Student: The target is a four helix bundle protein from Bacteria, with this sequence: MAVRKLESLDAWRVAQELAYQAYVLTLEQGLAKHFALIDQVRRASLSVPANIAEGYALGTTLQFLRCLKLALGSTVELKSHLAVLRRLPIRLDSDVNAVITLSDRVARMIIGLIRSLGCRPR
The starting nanobody, which serves as the first reference, has this sequence: QVQLVETGGGLVQPGGSLRLSCTASGFIFRFYLMTWYRQAPGKQRELVAVISSEGSDTNYTDSVRGRFTISRDNTKNMVYLQMNSLKPEDTAVYYCNVYDSNSWGQGTQVTVSS

Computed backbone of the complex, before any changes:
């Protein structure tokens, strides 16, 4: 693959935005006491772009596919935590539904990468 | 080896329209942001428009906003620039590219006669 810069890879760009939005959400005062949930949201959200970046840097299609599957797992895990967070009886300025929608977009992008790479010749 | 072939340029009167096309090969097109740039004589190449890999997000330089539309077809590995309400100031060689890449095609000349 001739395109080398991580910044050219759109899935990473959008995953970075997802991680940022999810992290900002955890800074809300309404969540300050929910330590376990905050930790899980932060870990899952940061793992998504990190796994994409690691796989892109490692240089083989097989290594990239493996890291993309880890990124997809983290994206789905993040959505699961956000679904719990959304149901809490707390006041939030942030739009949790918008973050969930962004997670769905990232998941679709990662699935698209996996499908495209899985069809390539060995 | 990223390969980009721009077509659709030509001579047009002010207020006219053109549709530019770009055929991309040598990379997995649907993974990447795509862009149009232009370079007028004696000026630096400038960004005109950008489109996300899915086609859902677009952005434009202020001088073309509302007049130009970037689009893409991931099944054909093509990116397009619809240019309406053309002005003499739009006269330039137009290039498509992968966002943040240094691989360039030959470009296509757009000339808007005053």
């Amino acid at each position: 693959m001739a395109v080398r810069k991580l910044e050219s890879l759109d899935a990473w760009r959008v995953a970075q935005e997802l991680a940022y939005q999810a992290y900002v959400l955890t800074l809300e005062q309404g969540l300050a006491k929910h330590f376990a949930l905050i930790d899980q949201v932060r870990r899952a959200s940061l793992s998504v772009p990190a796994n994409i970046a690691e796989g892109y840097a490692l240089g083989t299609t097989l290594q990239f596919l493996r890291c993309l599957k880890l990124a997809l797992g983290s994206t789905v895990e993040l959505k699961s935590h956000l679904a719990v967070l959304r149901r809490l009886p707390i006041r939030l300025d942030s739009d949790v539904n918008a973050v969930i929608t962004l997670s769905d977009r990232v998941a679709r992008m990662i699935i698209g990468l996996i499908r495209s790479l899985g069809c390539r010749p060995r | 080896q990223v390969q980009l072939v721009e077509t659709g340029g030509g001579l047009v009167q002010p207020g006219g329209s053109l549709r530019l096309s770009c055929t991309a090969s040598g990379f997995i097109f649907r993974f990447y942001l795509m862009t149009w740039y232009r370079q007028a004589p004696g000026k630096q190449r400038e960004l005109v428009a950008v489109i996300s890999s899915e086609g859902s997000d677009t952005n434009y330089t202020d001088s073309v906003r509302g007049r130009f539309t970037i689009s893409r077809d991931n099944t054909k590995n093509m990116v397009y620039l619809q240019m309406n309400s053309l002005k003499p100031e739009d006269t330039a060689v137009y290039y498509c590219n992968v966002y943040d890449s240094n691989s360039w095609g030959q470009g296509t000349q757009v000339t808007v006669s005053s």
All structures and binding effects discussed here are computed, not measured, and may turn out to be wrong. The first mutant is S56Y, in CDR2. What does the larger aromatic side chain do?

Tutor: With S56Y, computed binding stays about level, so the reference is unchanged. In the reference, the binder's Ser56 hydrogen-bonds to the target's Arg105. Tyr56 loses that bond and finds no lasting contact of its own, while the binder's Val2 gains a contact with the target's Ala2. The small loss and small gain may roughly cancel.

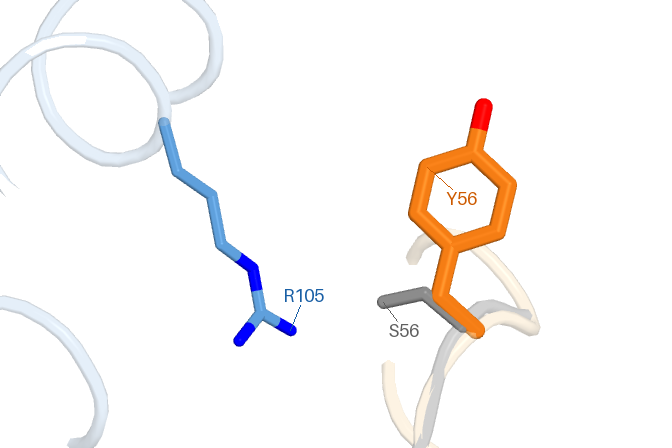
S56Y in close-up, with the old side chain in gray, the new one in orange and the target's Arg105 in blue. Dashes in these pictures mark polar contacts in a single prediction; the text follows the consensus of the predictions, so the two can differ.

Student: Next is Y99E, in CDR3. How does an acidic side chain fare there?

Tutor: Y99E is expected to hurt binding badly, and the reference stays. Tyr99 hydrogen-bonds to the target's Ser8, but through its backbone, so losing the side chain doesn't directly explain the drop. The model finds no reliable placement for the mutant. One possible contributor is charge: the target's Glu7 is close by, and Glu99 adds a second negative group.

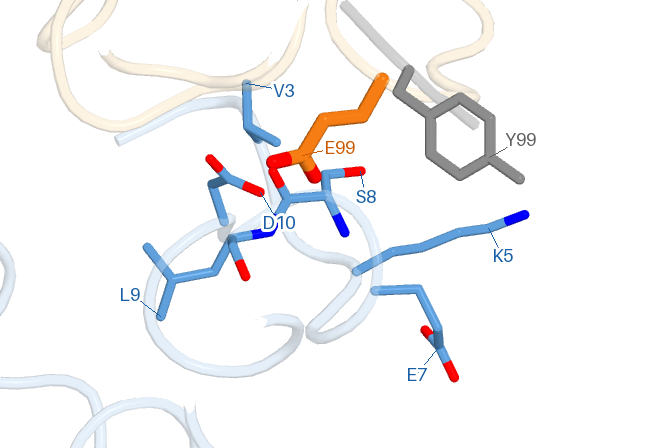
Y99E laid onto the earlier design's pose, near the target's Lys5, Glu7 and Ser8.

Student: The neighboring residue is changed in D100M. Asp100 has a salt bridge to the target's Lys5, so what happens when Met replaces it?

Tutor: Predicted affinity increases with D100M, which becomes the new reference. The salt bridge with Lys5 is gone, but so is the like charge that Asp100 held close to the target's Glu7. Met100 now rests against Glu7 instead. Relief from that repulsion probably outweighs the lost salt bridge.

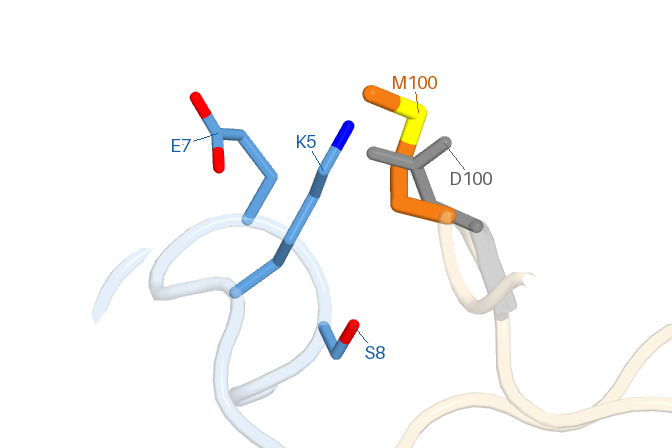
D100M in close-up, with the target's Lys5, Glu7 and Ser8.

Student: Now F31L, in CDR1, made on the D100M reference. What does Phe31 do before the replacement?

Tutor: F31L sends computed binding down sharply, so D100M remains the reference. Phe31 sits among the target's Met1, Leu9, Leu113, Ser116 and Leu117, and its backbone shares a hydrogen bond with that of Asp10. Leu31 is still hydrophobic, yet the mutant has no dependable predicted pose. The likely loss is the broad aromatic ring, which a smaller side chain can't replace.

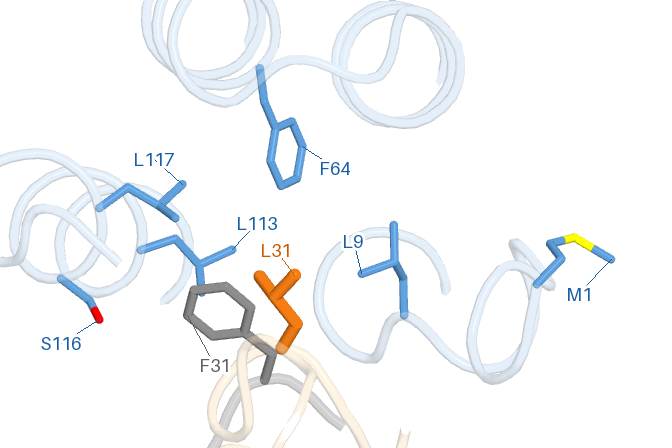
F31L in close-up, with the target's Met1, Leu9, Leu113, Ser116 and Leu117.

Student: F31Y keeps the ring and adds a hydroxyl. How does that compare with the reference?

Tutor: Here too the predicted affinity decreases by a wide margin, and F31Y is not carried forward. The model can't settle on how this mutant would sit. Since the ring is still there, the added polar group is the probable problem in a spot lined largely by hydrophobic target residues.

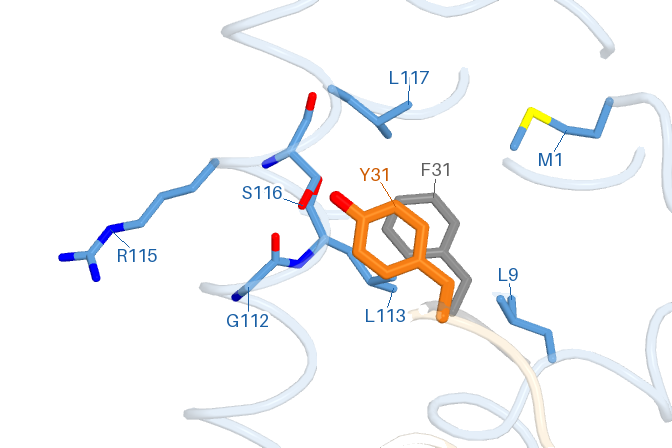
F31Y laid onto the earlier design's pose, near the target's Leu9, Leu113, Ser116 and Leu117.

Student: And F31E, which puts a negative charge at the same position?

Tutor: F31E is expected to hurt greatly, leaving the reference in place. Phe31's contacts with Met1, Leu9, Leu113 and Leu117 of the target are hydrophobic, and a charged side chain is a poor match for them. Once more, the mutant's placement is too uncertain to list new contacts.

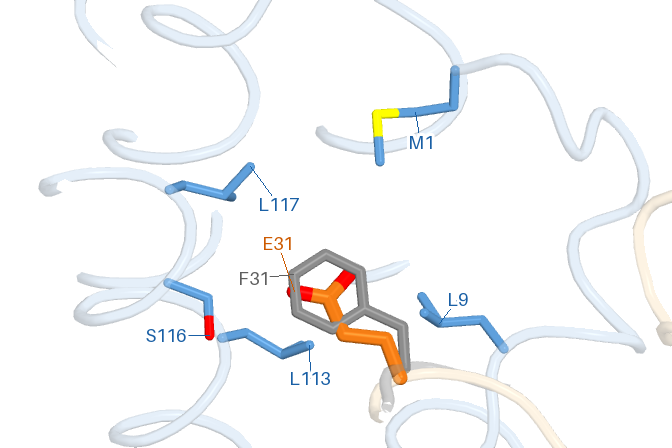
F31E laid onto the earlier design's pose, near the target's Met1, Leu9, Leu113 and Leu117.

Student: Back in CDR2, D57Y swaps an acid for a large aromatic residue. What is Asp57's role?

Tutor: Computed binding falls steeply with D57Y, and the reference holds. Asp57 forms a salt bridge with the target's Arg105. Tyr is uncharged and can't make one, which is the likeliest reason for the drop. No trustworthy pose emerges for the mutant.

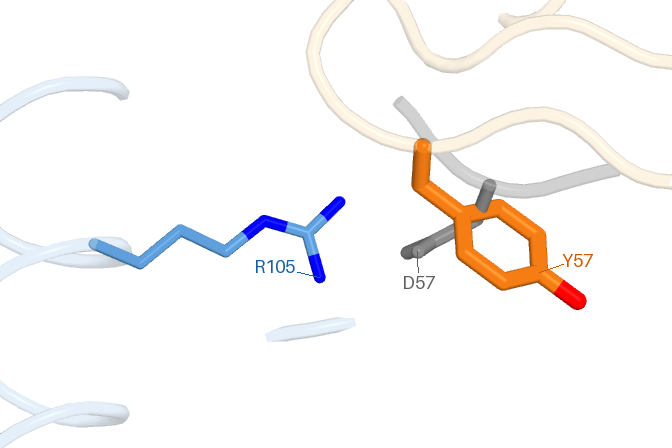
D57Y in close-up, with the target's Arg105.

Student: Since Met100 is now in the reference, what about M100W, a much larger hydrophobic side chain?

Tutor: M100W is predicted to bind far less well, so Met100 stays. Met100 lies against the target's Glu7, whereas the model gives no clear position for Trp100. The bulk of Trp may simply be too much for this site.

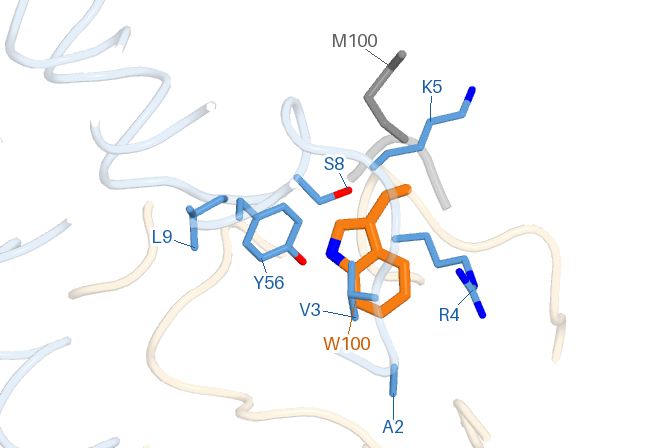
M100W laid onto the earlier design's pose, near the target's Val3, Lys5, Ser8 and Tyr56.

Student: Y32F, in CDR1, removes a single hydroxyl. What changes?

Tutor: That one replacement brings a large fall in predicted affinity, and the reference is kept. This comparison is unusually clean. Phe32 keeps Tyr32's contacts with the target's Val3, Ser8 and Leu9, but loses the hydrogen bond to the target's Tyr56. That bond is therefore the best candidate for what Tyr32 contributes beyond its ring.

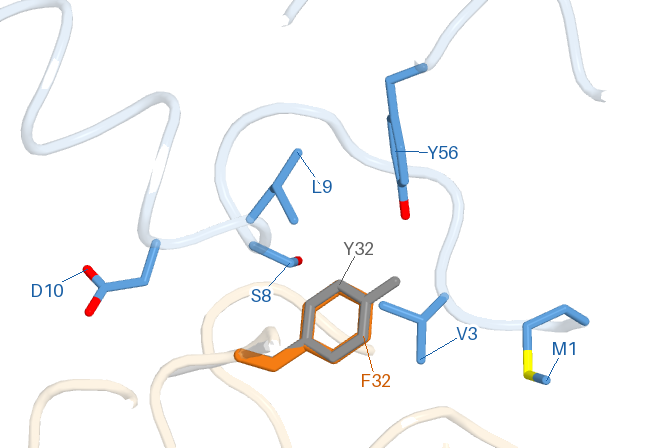
Y32F in close-up, with the target's Val3, Ser8, Leu9 and Tyr56.

Student: G26S is at the start of CDR1, where Gly26 has only a slight contact with the target's Ala2. What does a small side chain do there?

Tutor: G26S is expected to hurt badly, and it isn't adopted. Ser26 makes no lasting contact itself, but its neighbors shift: Phe27 leaves the target's Val3, Ile28 leaves Arg120, and Phe31 trades Met1 for Gly112. Val2 and Tyr32 of the binder pick up Arg4. Even a small side chain may disturb how this loop settles.

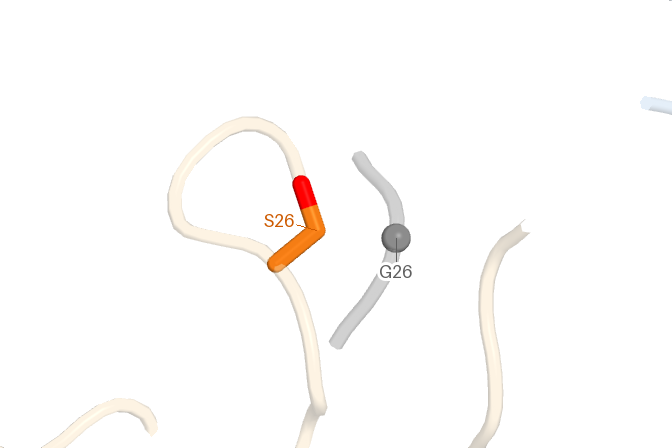
G26S in close-up, with the old binder laid onto the new pose and no target residue near enough to be drawn.

Student: M100V puts a shorter hydrophobic side chain in CDR3. How does it do against Met100?

Tutor: Much worse: computed binding goes down heavily with M100V, and Met100 remains in the reference. The model doesn't commit to a position for Val100. Val is shorter than Met and may not reach as well toward the target's Glu7. With Trp also unfavorable here, side-chain size seems to matter, not just hydrophobic character.

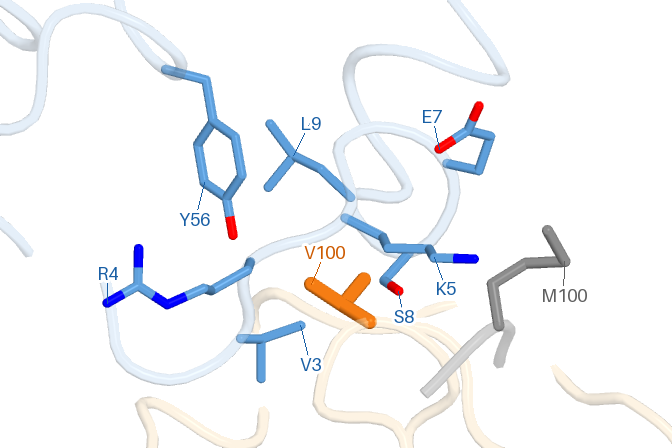
M100V laid onto the earlier design's pose, near the target's Lys5, Glu7 and Ser8.

Student: Next to it, S101L replaces a small polar residue that only grazes the target's Ser8. What is the effect?

Tutor: Predicted affinity drops a long way for S101L, so Ser101 is retained. No stable arrangement is predicted for the mutant. The contact being replaced is too slight to explain so large an effect; the extra bulk of Leu is a possible cause.

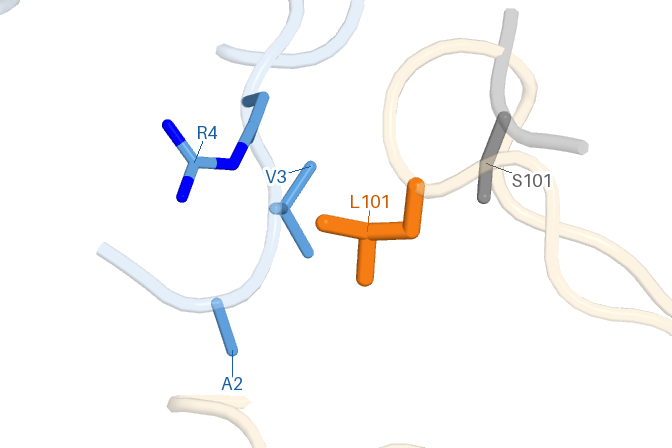
S101L laid onto the earlier design's pose, near the target's Ala2, Val3 and Arg4.

Student: L33P is in CDR1. What does Leu33 contribute, and can Pro stand in for it?

Tutor: L33P is expected to weaken binding severely, and the reference stands. Leu33 shares a backbone hydrogen bond with the target's Ser8, and its side chain touches Asp10 and Arg13. Pro restricts the backbone and has a smaller side chain, so it is probably a poor substitute on both counts. Its own pose is left unresolved.

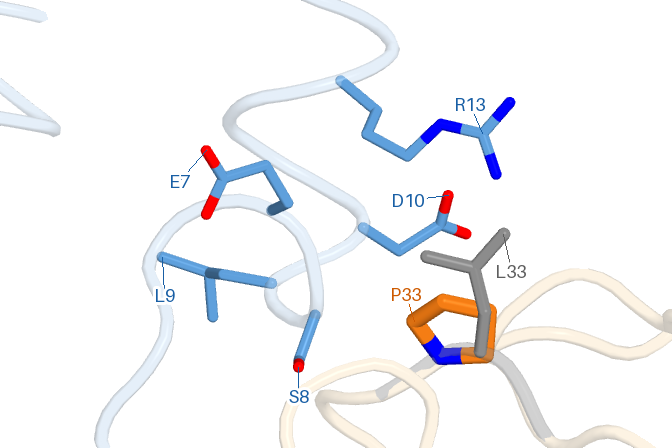
L33P laid onto the earlier design's pose, near the target's Ser8, Asp10 and Arg13.

Student: G26W returns to the start of CDR1 with a very large side chain. Does it find something to hold?

Tutor: It does, yet computed binding still goes down strongly, and G26W is set aside. Trp26 lies against the target's Arg4, and the binder's Glu54 gains Met109. But Phe27 again loses Val3, Ile28 loses Arg120, and Phe31 loses Met1 while gaining Gly112. The new contacts apparently don't repay the disturbance around a position that suits Gly.

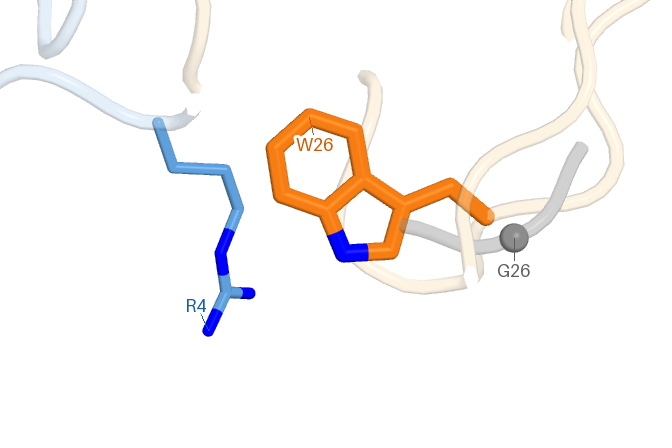
G26W in close-up, with the target's Arg4.

Student: S101G goes the other way from S101L, removing the side chain. What follows?

Tutor: S101G also comes with a big predicted loss, and Ser101 stays. Gly101 has no lasting target contact, and in CDR1 Ile28 leaves the target's Arg120 and Phe31 leaves Met1. Gly makes a backbone more flexible, which may unsettle the loop, though the contacts alone don't prove it.

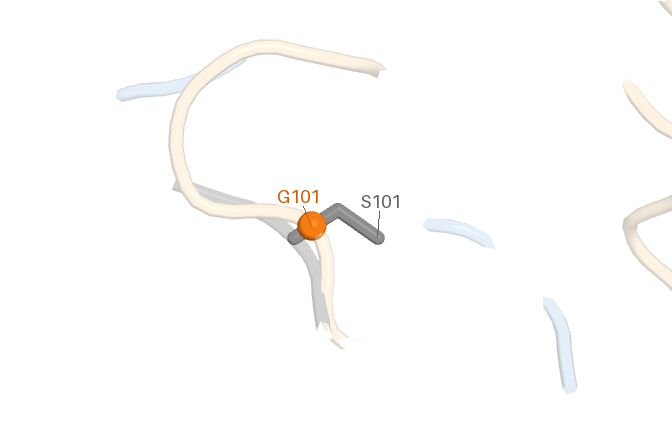
S101G in close-up, with no target residue near enough to be drawn.

Student: Y99F keeps the ring at position 99 and drops only the hydroxyl. What does that show?

Tutor: Y99F is predicted to hurt badly, so Tyr99 is kept. The known hydrogen bond to the target's Ser8 comes from the backbone, and Phe has the same backbone, so the contacts don't explain this result. Nor is the mutant's pose clear. Added charge can't be the whole story at this position, because Phe brings none.

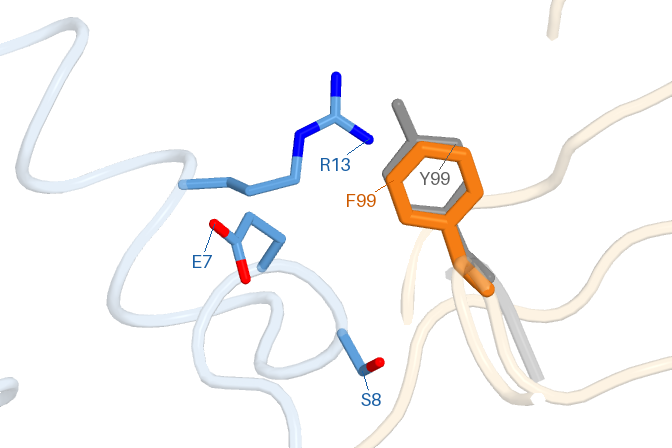
Y99F laid onto the earlier design's pose, near the target's Glu7, Ser8 and Arg13.

Student: I28L, in CDR1, exchanges two hydrophobic side chains of equal size but different shape. Is there any difference?

Tutor: There is: I28L is expected to help, and it becomes the new reference. Ile28 touches the target's Arg120; Leu28 keeps that contact and adds Leu117. Phe31 shifts, gaining Gly112 but giving up Met1, Leu9 and Leu117, while Met100 gains Lys5. The extra hydrophobic contact with Leu117 is a reasonable explanation, though the wider shift may also play a part.

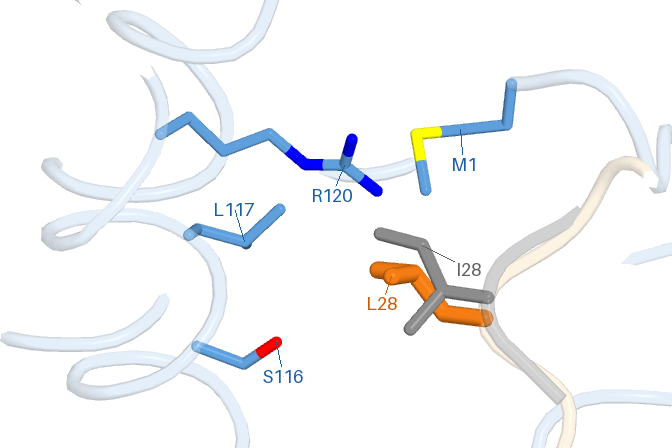
I28L in close-up, with the target's Ser116, Leu117 and Arg120.

Student: Which design is best overall?

Tutor: It is the last reference, D100M/I28L, whose computed binding is far above that of the starting nanobody. Its sequence is: QVQLVETGGGLVQPGGSLRLSCTASGFLFRFYLMTWYRQAPGKQRELVAVISSEGSDTNYTDSVRGRFTISRDNTKNMVYLQMNSLKPEDTAVYYCNVYMSNSWGQGTQVTVSS

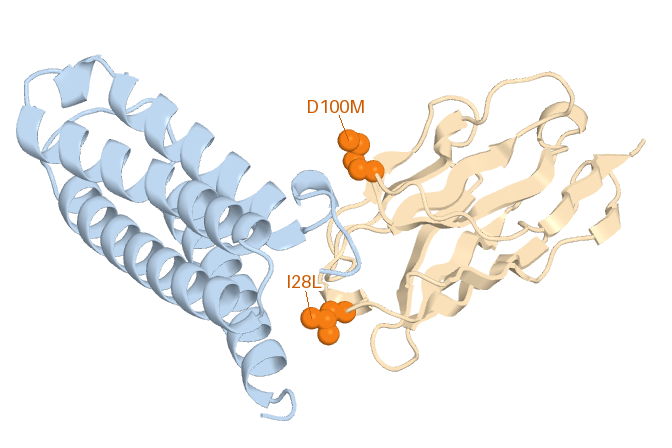
The whole final complex, with the target in pale blue, the binder in pale orange and the side chains that differ from the start as orange spheres.

Student: What, then, does this target want from a binder?

Tutor: The predictions favor a hydrophobic CDR1 flanked by well-placed polar and charged groups. Position 31 calls for Phe, against Gly112, Leu113 and Ser116 of the target; Leu, Tyr and Glu all fare much worse. Position 28 prefers Leu to Ile, near Leu117 and Arg120. Position 32 needs Tyr, both for its ring and for its hydrogen bond to Tyr56. Leu33 is favored over Pro, and Gly26 over either Ser or Trp.

In CDR2, an acid at position 57 suits the target's Arg13 and Arg105, and Tyr there is best avoided. Position 56 is more tolerant, since Ser and Tyr come out about equal.

In CDR3, position 100 favors Met over Asp, Trp and Val, which points to a medium-length, uncharged side chain close to Glu7 and Lys5. Tyr99 and Ser101 are best left alone: both replacements tried at each are predicted to be costly, for reasons the contacts only partly reveal. Above all, the predictions advise against adding negative charge near Glu7, or polar groups where Phe31 sits.